The target, an HTH arsR-type domain-containing protein: MPEKEKEDRMYELLADLCKMLSNPKRLEIIENLSGEEKSVSELVSEVGIRQANLSQHLAELRKRGLVETRKEGAKVYYRIANPKIVQACDLVREVLLERLSEKENLIKG

The starting design, a 72-residue minibinder: SLSLVEQVKERGEAAIDAVVDSGKPSENQIAAVWLTVAAALILEYMKEQGYSKEERERAAKKLLKLYDEILN

A model of the two together, with the target as the first chain:
Amino acid sequence: MPEKEKEDRMYELLADLCKMLSNPKRLEIIENLSGEEKSVSELVSEVGIRQANLSQHLAELRKRGLVETRKEGAKVYYRIANPKIVQACDLVREVLLERLSEKENLIKG
Amino acid sequence: SLSLVEQVKERGEAAIDAVVDSGKPSENQIAAVWLTVAAALILEYMKEQGYSKEERERAAKKLLKLYDEILN
Repeated sequence: MPEKEKEDRMYELLADLCKMLSNPKRLEIIENLSGEEKSVSELVSEVGIRQANLSQHLAELRKRGLVETRKEGAKVYYRIANPKIVQACDLVREVLLERLSEKENLIKG
Repeated sequence: SLSLVEQVKERGEAAIDAVVDSGKPSENQIAAVWLTVAAALILEYMKEQGYSKEERERAAKKLLKLYDEILN
């Protein structure tokens, strides 16, 4: 693949990831998986959405290599494939909380 | 005038403010915050790895285009 085409492809993938991660429920799923793997039923309970919607989000995350599965008998467990995505989520959260804190301090001052 | 790297930082600050100031930010506005974090990490990584200013300016140009694509 020519070097220019690889570079353009990388930026297209970046834009796709940014749009995919903008969904609040996908962020909740990532946060719930950050400490340990979980079954679909556990994620349904913790995220509070219908199983079909959860499965669609998990499929989108898995398609992009952000989560992976492990089978144990009839159950499927999901886990974070690369812990760097959890770190990225933490950074986004910290950036937003810091800006909120700055604005609250200016208002109260 | 601002370098392209500085323009990425300016666009990033604006993206963060747009989300923080909104009662209900759009998915595109949230995506722009993701891009902001990614852009900061990319440019800092490039600086740490010894990429030239010209190379970092080229990356910044592409990142600015992504802000346009996400927010349009």

Three binder helices meet a mostly helical site on the target. Nonpolar target residues such as Leu14, Val92 and Leu96 share this surface with acidic Glu7 and Asp8 and basic Lys19, Arg99 and Lys103.

Nothing here is measured; every structure and outcome is a computed prediction. Each trial makes one change to the template, the best binder design so far.

## Trial 1: Glu13 to Asp

Would changing Glu13 to Asp, in helix 1, make the binder better? Probably, yes. Glutamate only grazes the target's Arg99, whereas aspartate forms both a salt bridge and a backbone hydrogen bond with it. The shorter side chain seems to position the same charge more usefully. Asp13 joins the template.

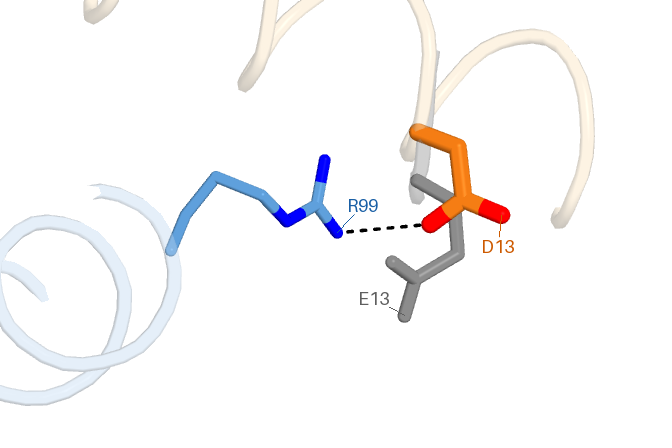
Glu13 to Asp, with the old side chain in gray, the new one in orange and the target's Arg99 in blue. Dashes in these pictures mark polar contacts in a single prediction; the description keeps to bonds found in a majority of the models.

## Trial 2: Asp17 to Arg

If the Asp17 to Arg variant were built, would it beat the template? Probably not; it is predicted to fall far short. This helix 1 aspartate forms salt bridges with the target's Arg99 and Lys103. With arginine, the binder cannot be placed reliably on the target, plausibly because like charges now face each other.

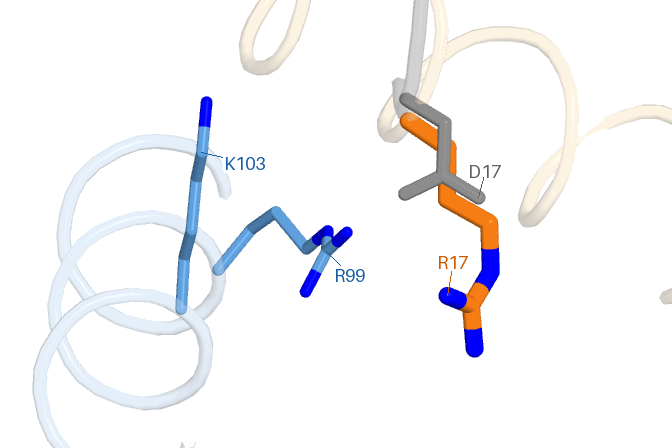
Asp17 to Arg, beside the target's Arg99 and Lys103.

## Trial 3: Leu35 to Trp

Is the Leu35 to Trp variant predicted to be the better binder? No, it is predicted to be worse. Leucine, in helix 2, rests against target Leu14, while tryptophan merely brushes target Cys18. Binder Leu66 gains contact with target Ala15, and binder Ile70 with target Ala15 and Cys18, but apparently this does not compensate.

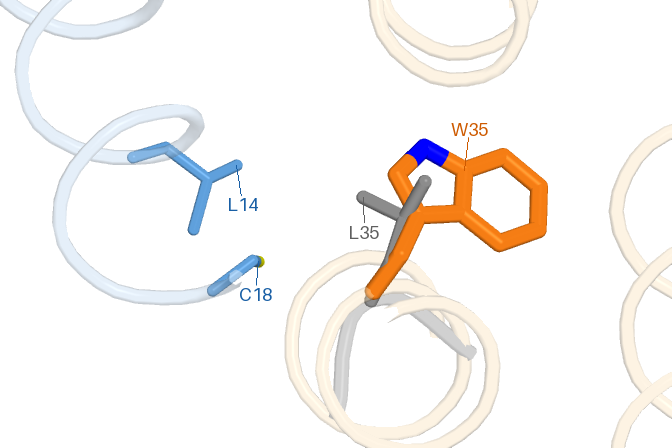
Leu35 to Trp, with the target's Leu14 and Cys18.

## Trial 4: Ile70 to Trp

Does changing Ile70 to Trp give a better or a worse binder? A far better one, by prediction. Near the end of helix 3, isoleucine hardly reaches the target's Cys18 and Lys19. Tryptophan lies against both and against target Ala15, suggesting that its broad ring covers surface left unused.

Other binder residues adjust. Asn28 gains a hydrogen bond to target Lys19, Leu66 trades target Tyr11 and Leu14 for Ala15, and Lys62 loses its salt bridge to target Glu7. Trp70 is carried forward.

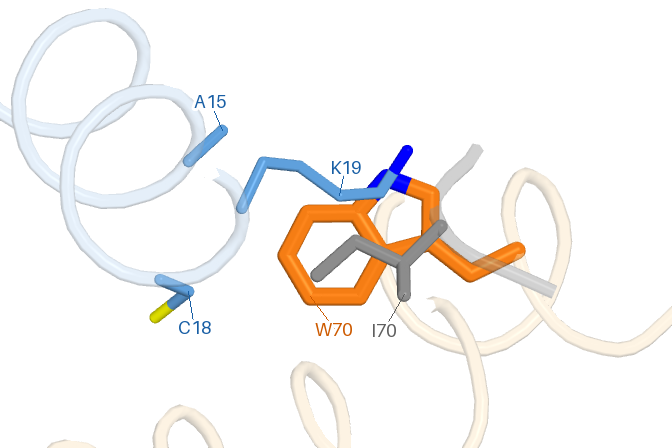
Ile70 to Trp, with the target's Ala15, Cys18 and Lys19.

## Trial 5: Ile16 to Tyr

Does changing Ile16 to Tyr help, hurt or make no difference? It is predicted to hurt badly. Either helix 1 residue contacts the target's Val95 and Arg99. With tyrosine, however, binder Asp13 loses its backbone hydrogen bond to target Arg99, and binder Leu35 leaves target Leu14. The larger ring may nudge the binder out of position.

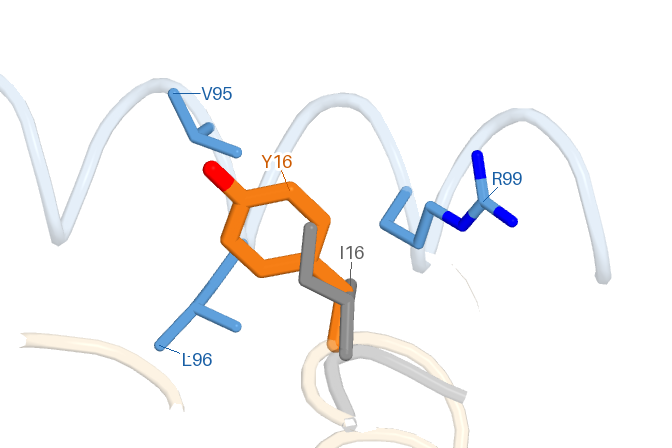
Ile16 to Tyr, near the target's Val95, Leu96 and Arg99.

## Trial 6: Ala38 to Ile

Would changing Ala38 to Ile improve the binder? Probably not; it looks worse. Both side chains meet target Leu14 from helix 2, and binder Lys62 even regains its salt bridge to target Glu7. The contacts do not explain the decline.

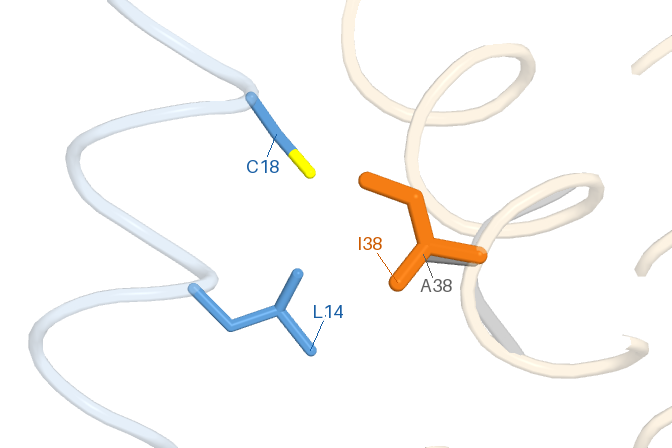
Ala38 to Ile, with the target's Leu14 and Cys18.

## Trial 7: Trp34 to Phe

Assuming the Trp34 to Phe variant were made, would it outdo the template? Most likely, yes. From helix 2, tryptophan touches the target's Cys18, Leu21, Leu27, Ala88, Cys89 and Val92, and hydrogen bonds to the backbone of that Leu21. Phenylalanine gives up the bond and the contacts with target Leu27 and Ala88, keeping the rest.

Those losses cannot explain a gain, though the smaller ring may sit more comfortably in this largely nonpolar pocket. Phe34 enters the template.

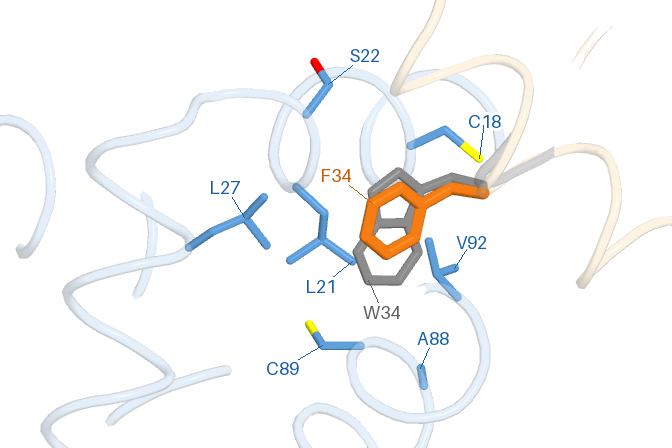
Trp34 to Phe, among target residues including Cys18, Leu21, Leu27, Ala88, Cys89 and Val92.

## Trial 8: Asp21 to Ser

Is the Asp21 to Ser variant expected to bind better? No, the prediction is worse. The helix 1 aspartate forms a salt bridge with target Lys103, which neutral serine scarcely reaches. A salt bridge that the template now has between binder Arg58 and target Glu7 also disappears. Lost charge pairing is the likely cost.

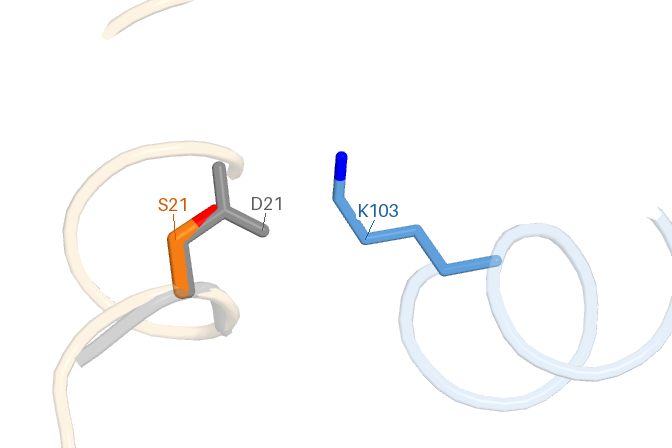
Asp21 to Ser, beside the target's Lys103.

## Trial 9: Ala31 to Trp

Does changing Ala31 to Trp leave the binder better or worse? Far worse, as modelled. Alanine sits on helix 2 against the target's Cys18 and Lys19, and with tryptophan no dependable bound arrangement emerges. A space that suits a methyl group probably cannot hold a double ring.

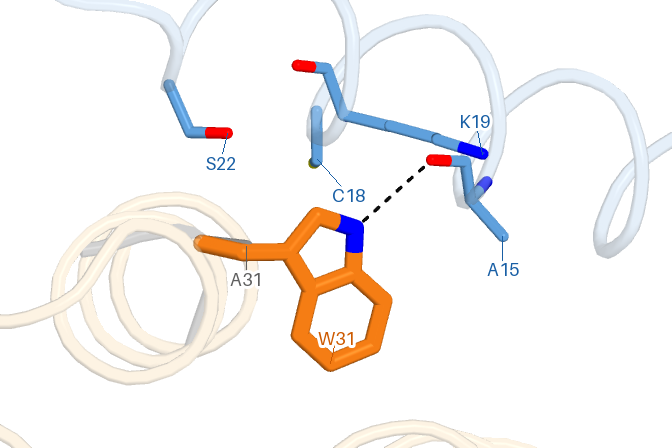
Ala31 to Trp, with the target's Ala15, Cys18, Lys19 and Ser22.

## Trial 10: Ile30 to Trp

Is changing Ile30 to Trp helpful, harmful or neutral? Very harmful, by prediction. Tryptophan keeps this helix 2 position's contact with target Ser22 and adds target Leu96. Meanwhile, binder Val20 loses that same leucine, and salt bridges break between binder Asp17 and target Lys103 and between binder Arg58 and target Glu7. The ring seems to win its contact by displacing others.

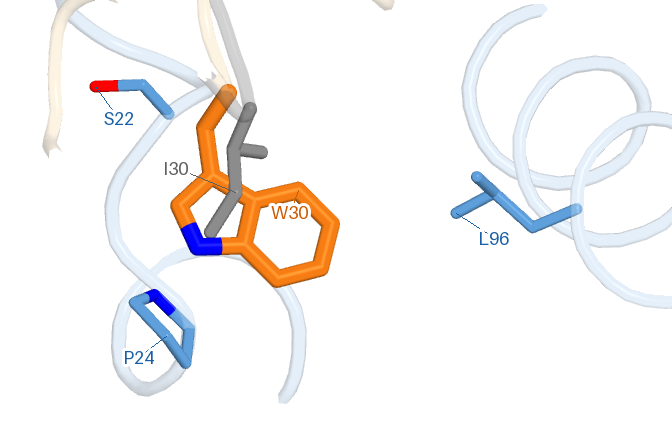
Ile30 to Trp, near the target's Ser22, Pro24 and Leu96.

## Trial 11: Val37 to Leu

Would changing Val37 to Leu make a better binder? Probably not; it looks much worse. Valine, in helix 2, nestles against the target's Leu91 and Val92. Leucine keeps both and adds target Val95, so the contacts offer no clear cause, although crowding is possible.

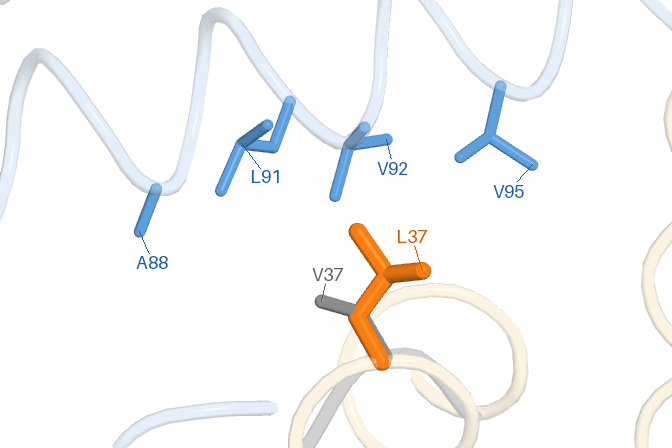
Val37 to Leu, with the target's Ala88, Leu91, Val92 and Val95.

## Trial 12: Leu63 to Gly

If built, would the Leu63 to Gly variant surpass the template? Probably not; it is expected to trail far behind. Leucine leans on target Tyr11, while glycine makes no lasting contact. Binder Leu35 also loses target Leu14, and binder Arg58 its salt bridge to target Glu7. Besides removing nonpolar surface, flexible glycine may loosen helix 3.

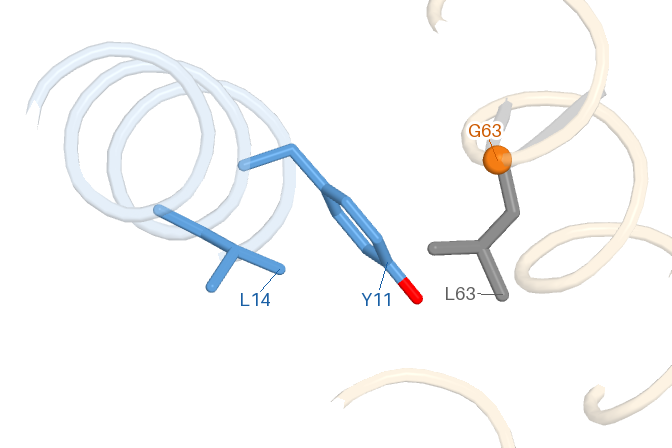
Leu63 to Gly, beside the target's Tyr11 and Leu14.

## Trial 13: Arg58 to Tyr

Is the Arg58 to Tyr variant predicted to bind better? No, the two are predicted to be comparable. In helix 3, tyrosine replaces the salt bridge to target Glu7 with packing against that residue and a hydrogen bond to target Asp8. The exchange appears even, and the template keeps Arg58.

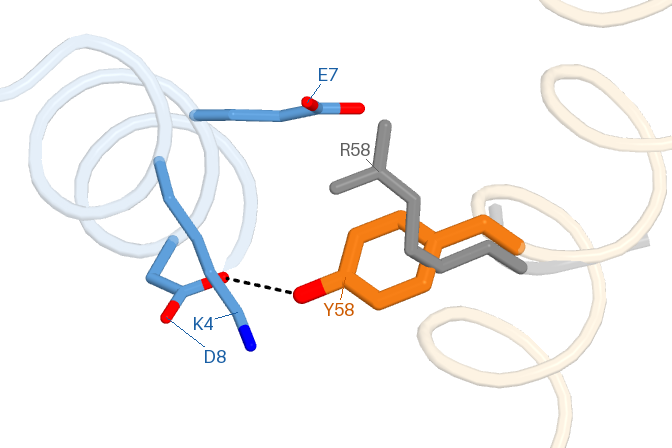
Arg58 to Tyr, with the target's Lys4, Glu7 and Asp8.

## Trial 14: Leu35 to Val

Does changing Leu35 to Val make for a better or a worse binder? A far worse one is predicted. Valine contacts target Cys18 instead of Leu14, and binder Arg58 loses its salt bridge to target Glu7. Both larger and smaller replacements give up target Leu14, suggesting that leucine has the shape to reach it from helix 2.

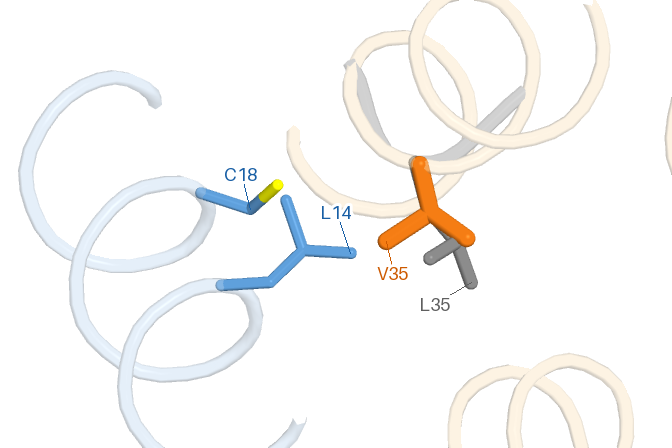
Leu35 to Val, near the target's Leu14 and Cys18.

## Trial 15: Glu27 to Gly

Does changing Glu27 to Gly help, hurt or do neither? It is expected to hurt greatly. The backbone hydrogen bond to target Ser22 survives, so the contacts leave this unexplained. Glycine might destabilize this part of helix 2.

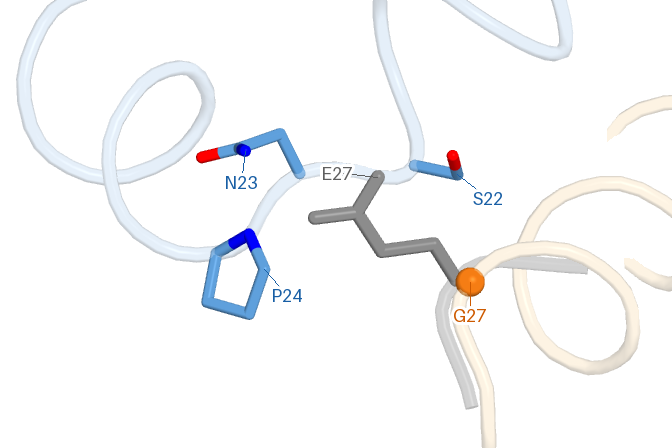
Glu27 to Gly, with the target's Ser22, Asn23 and Pro24.

## Trial 16: Asn28 to Glu

Would changing Asn28 to Glu improve binding? Probably not; the prediction is far worse. Asparagine, in helix 2, hydrogen bonds to target Lys19. Glutamate could in principle pair with that lysine, yet it holds no stable contact with the target. Geometry seems to matter more than charge here.

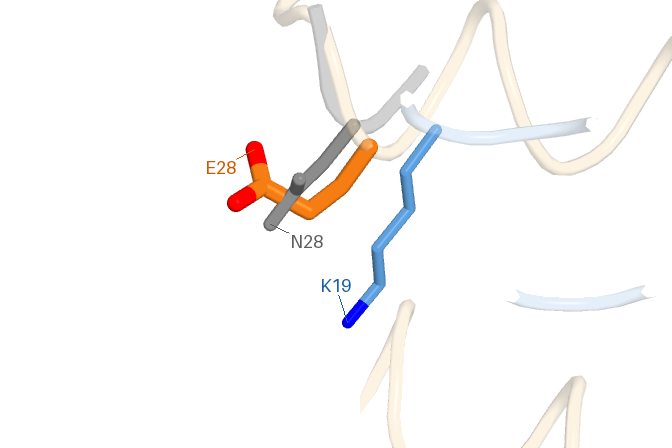
Asn28 to Glu, beside the target's Lys19.

## Trial 17: Lys62 to Phe

Were the Lys62 to Phe variant built, would it beat the template? Probably not; it is predicted to fall short. From helix 3, lysine lies against target Tyr11 and forms a salt bridge with target Asp8. Phenylalanine keeps only the tyrosine contact, so the missing charge is the likely cause.

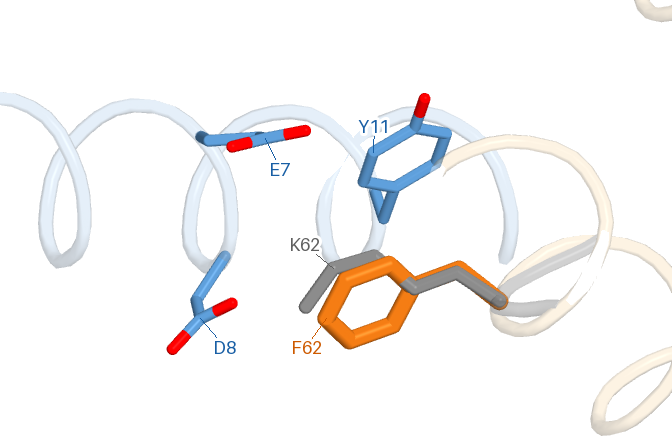
Lys62 to Phe, with the target's Glu7, Asp8 and Tyr11.

## The final design

The best design overall: SLSLVEQVKERGDAAIDAVVDSGKPSENQIAAVFLTVAAALILEYMKEQGYSKEERERAAKKLLKLYDEWLN

It carries Glu13 to Asp, Ile70 to Trp and Trp34 to Phe. It is predicted to be a far better binder than the start, with a confidently modelled interface.

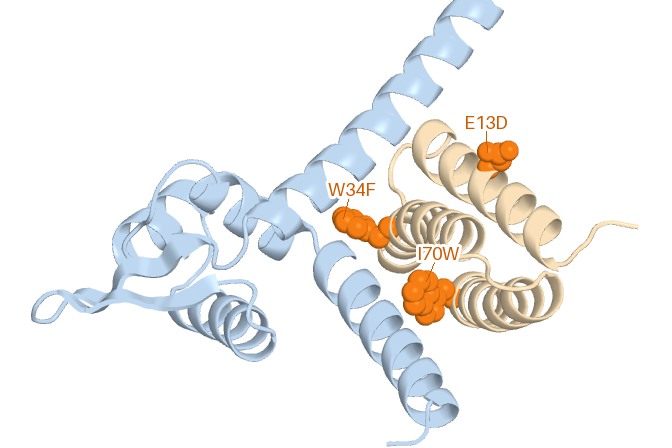
The final complex, with the target pale blue, the binder pale orange and the side chains that differ from the start as orange spheres.

On binder helix 1, the predictions favor aspartates at 13, 17 and 21, facing the target's Arg99 and Lys103, with isoleucine at 16. On helix 2, they favor closely fitted nonpolar side chains (Ile30, Ala31, Phe34, Leu35, Val37 and Ala38), plus Asn28 to hydrogen bond with target Lys19. On helix 3, they favor Lys62 and Leu63 near the target's Asp8 and Tyr11, and a broad tryptophan ring at 70. Position 58 accepts arginine or tyrosine.

They argue against extra bulk at binder positions 16, 30, 31, 37 and 38, resizing Leu35, glycine at 27 or 63, glutamate at 28, and removing or reversing the charges at 17, 21 and 62.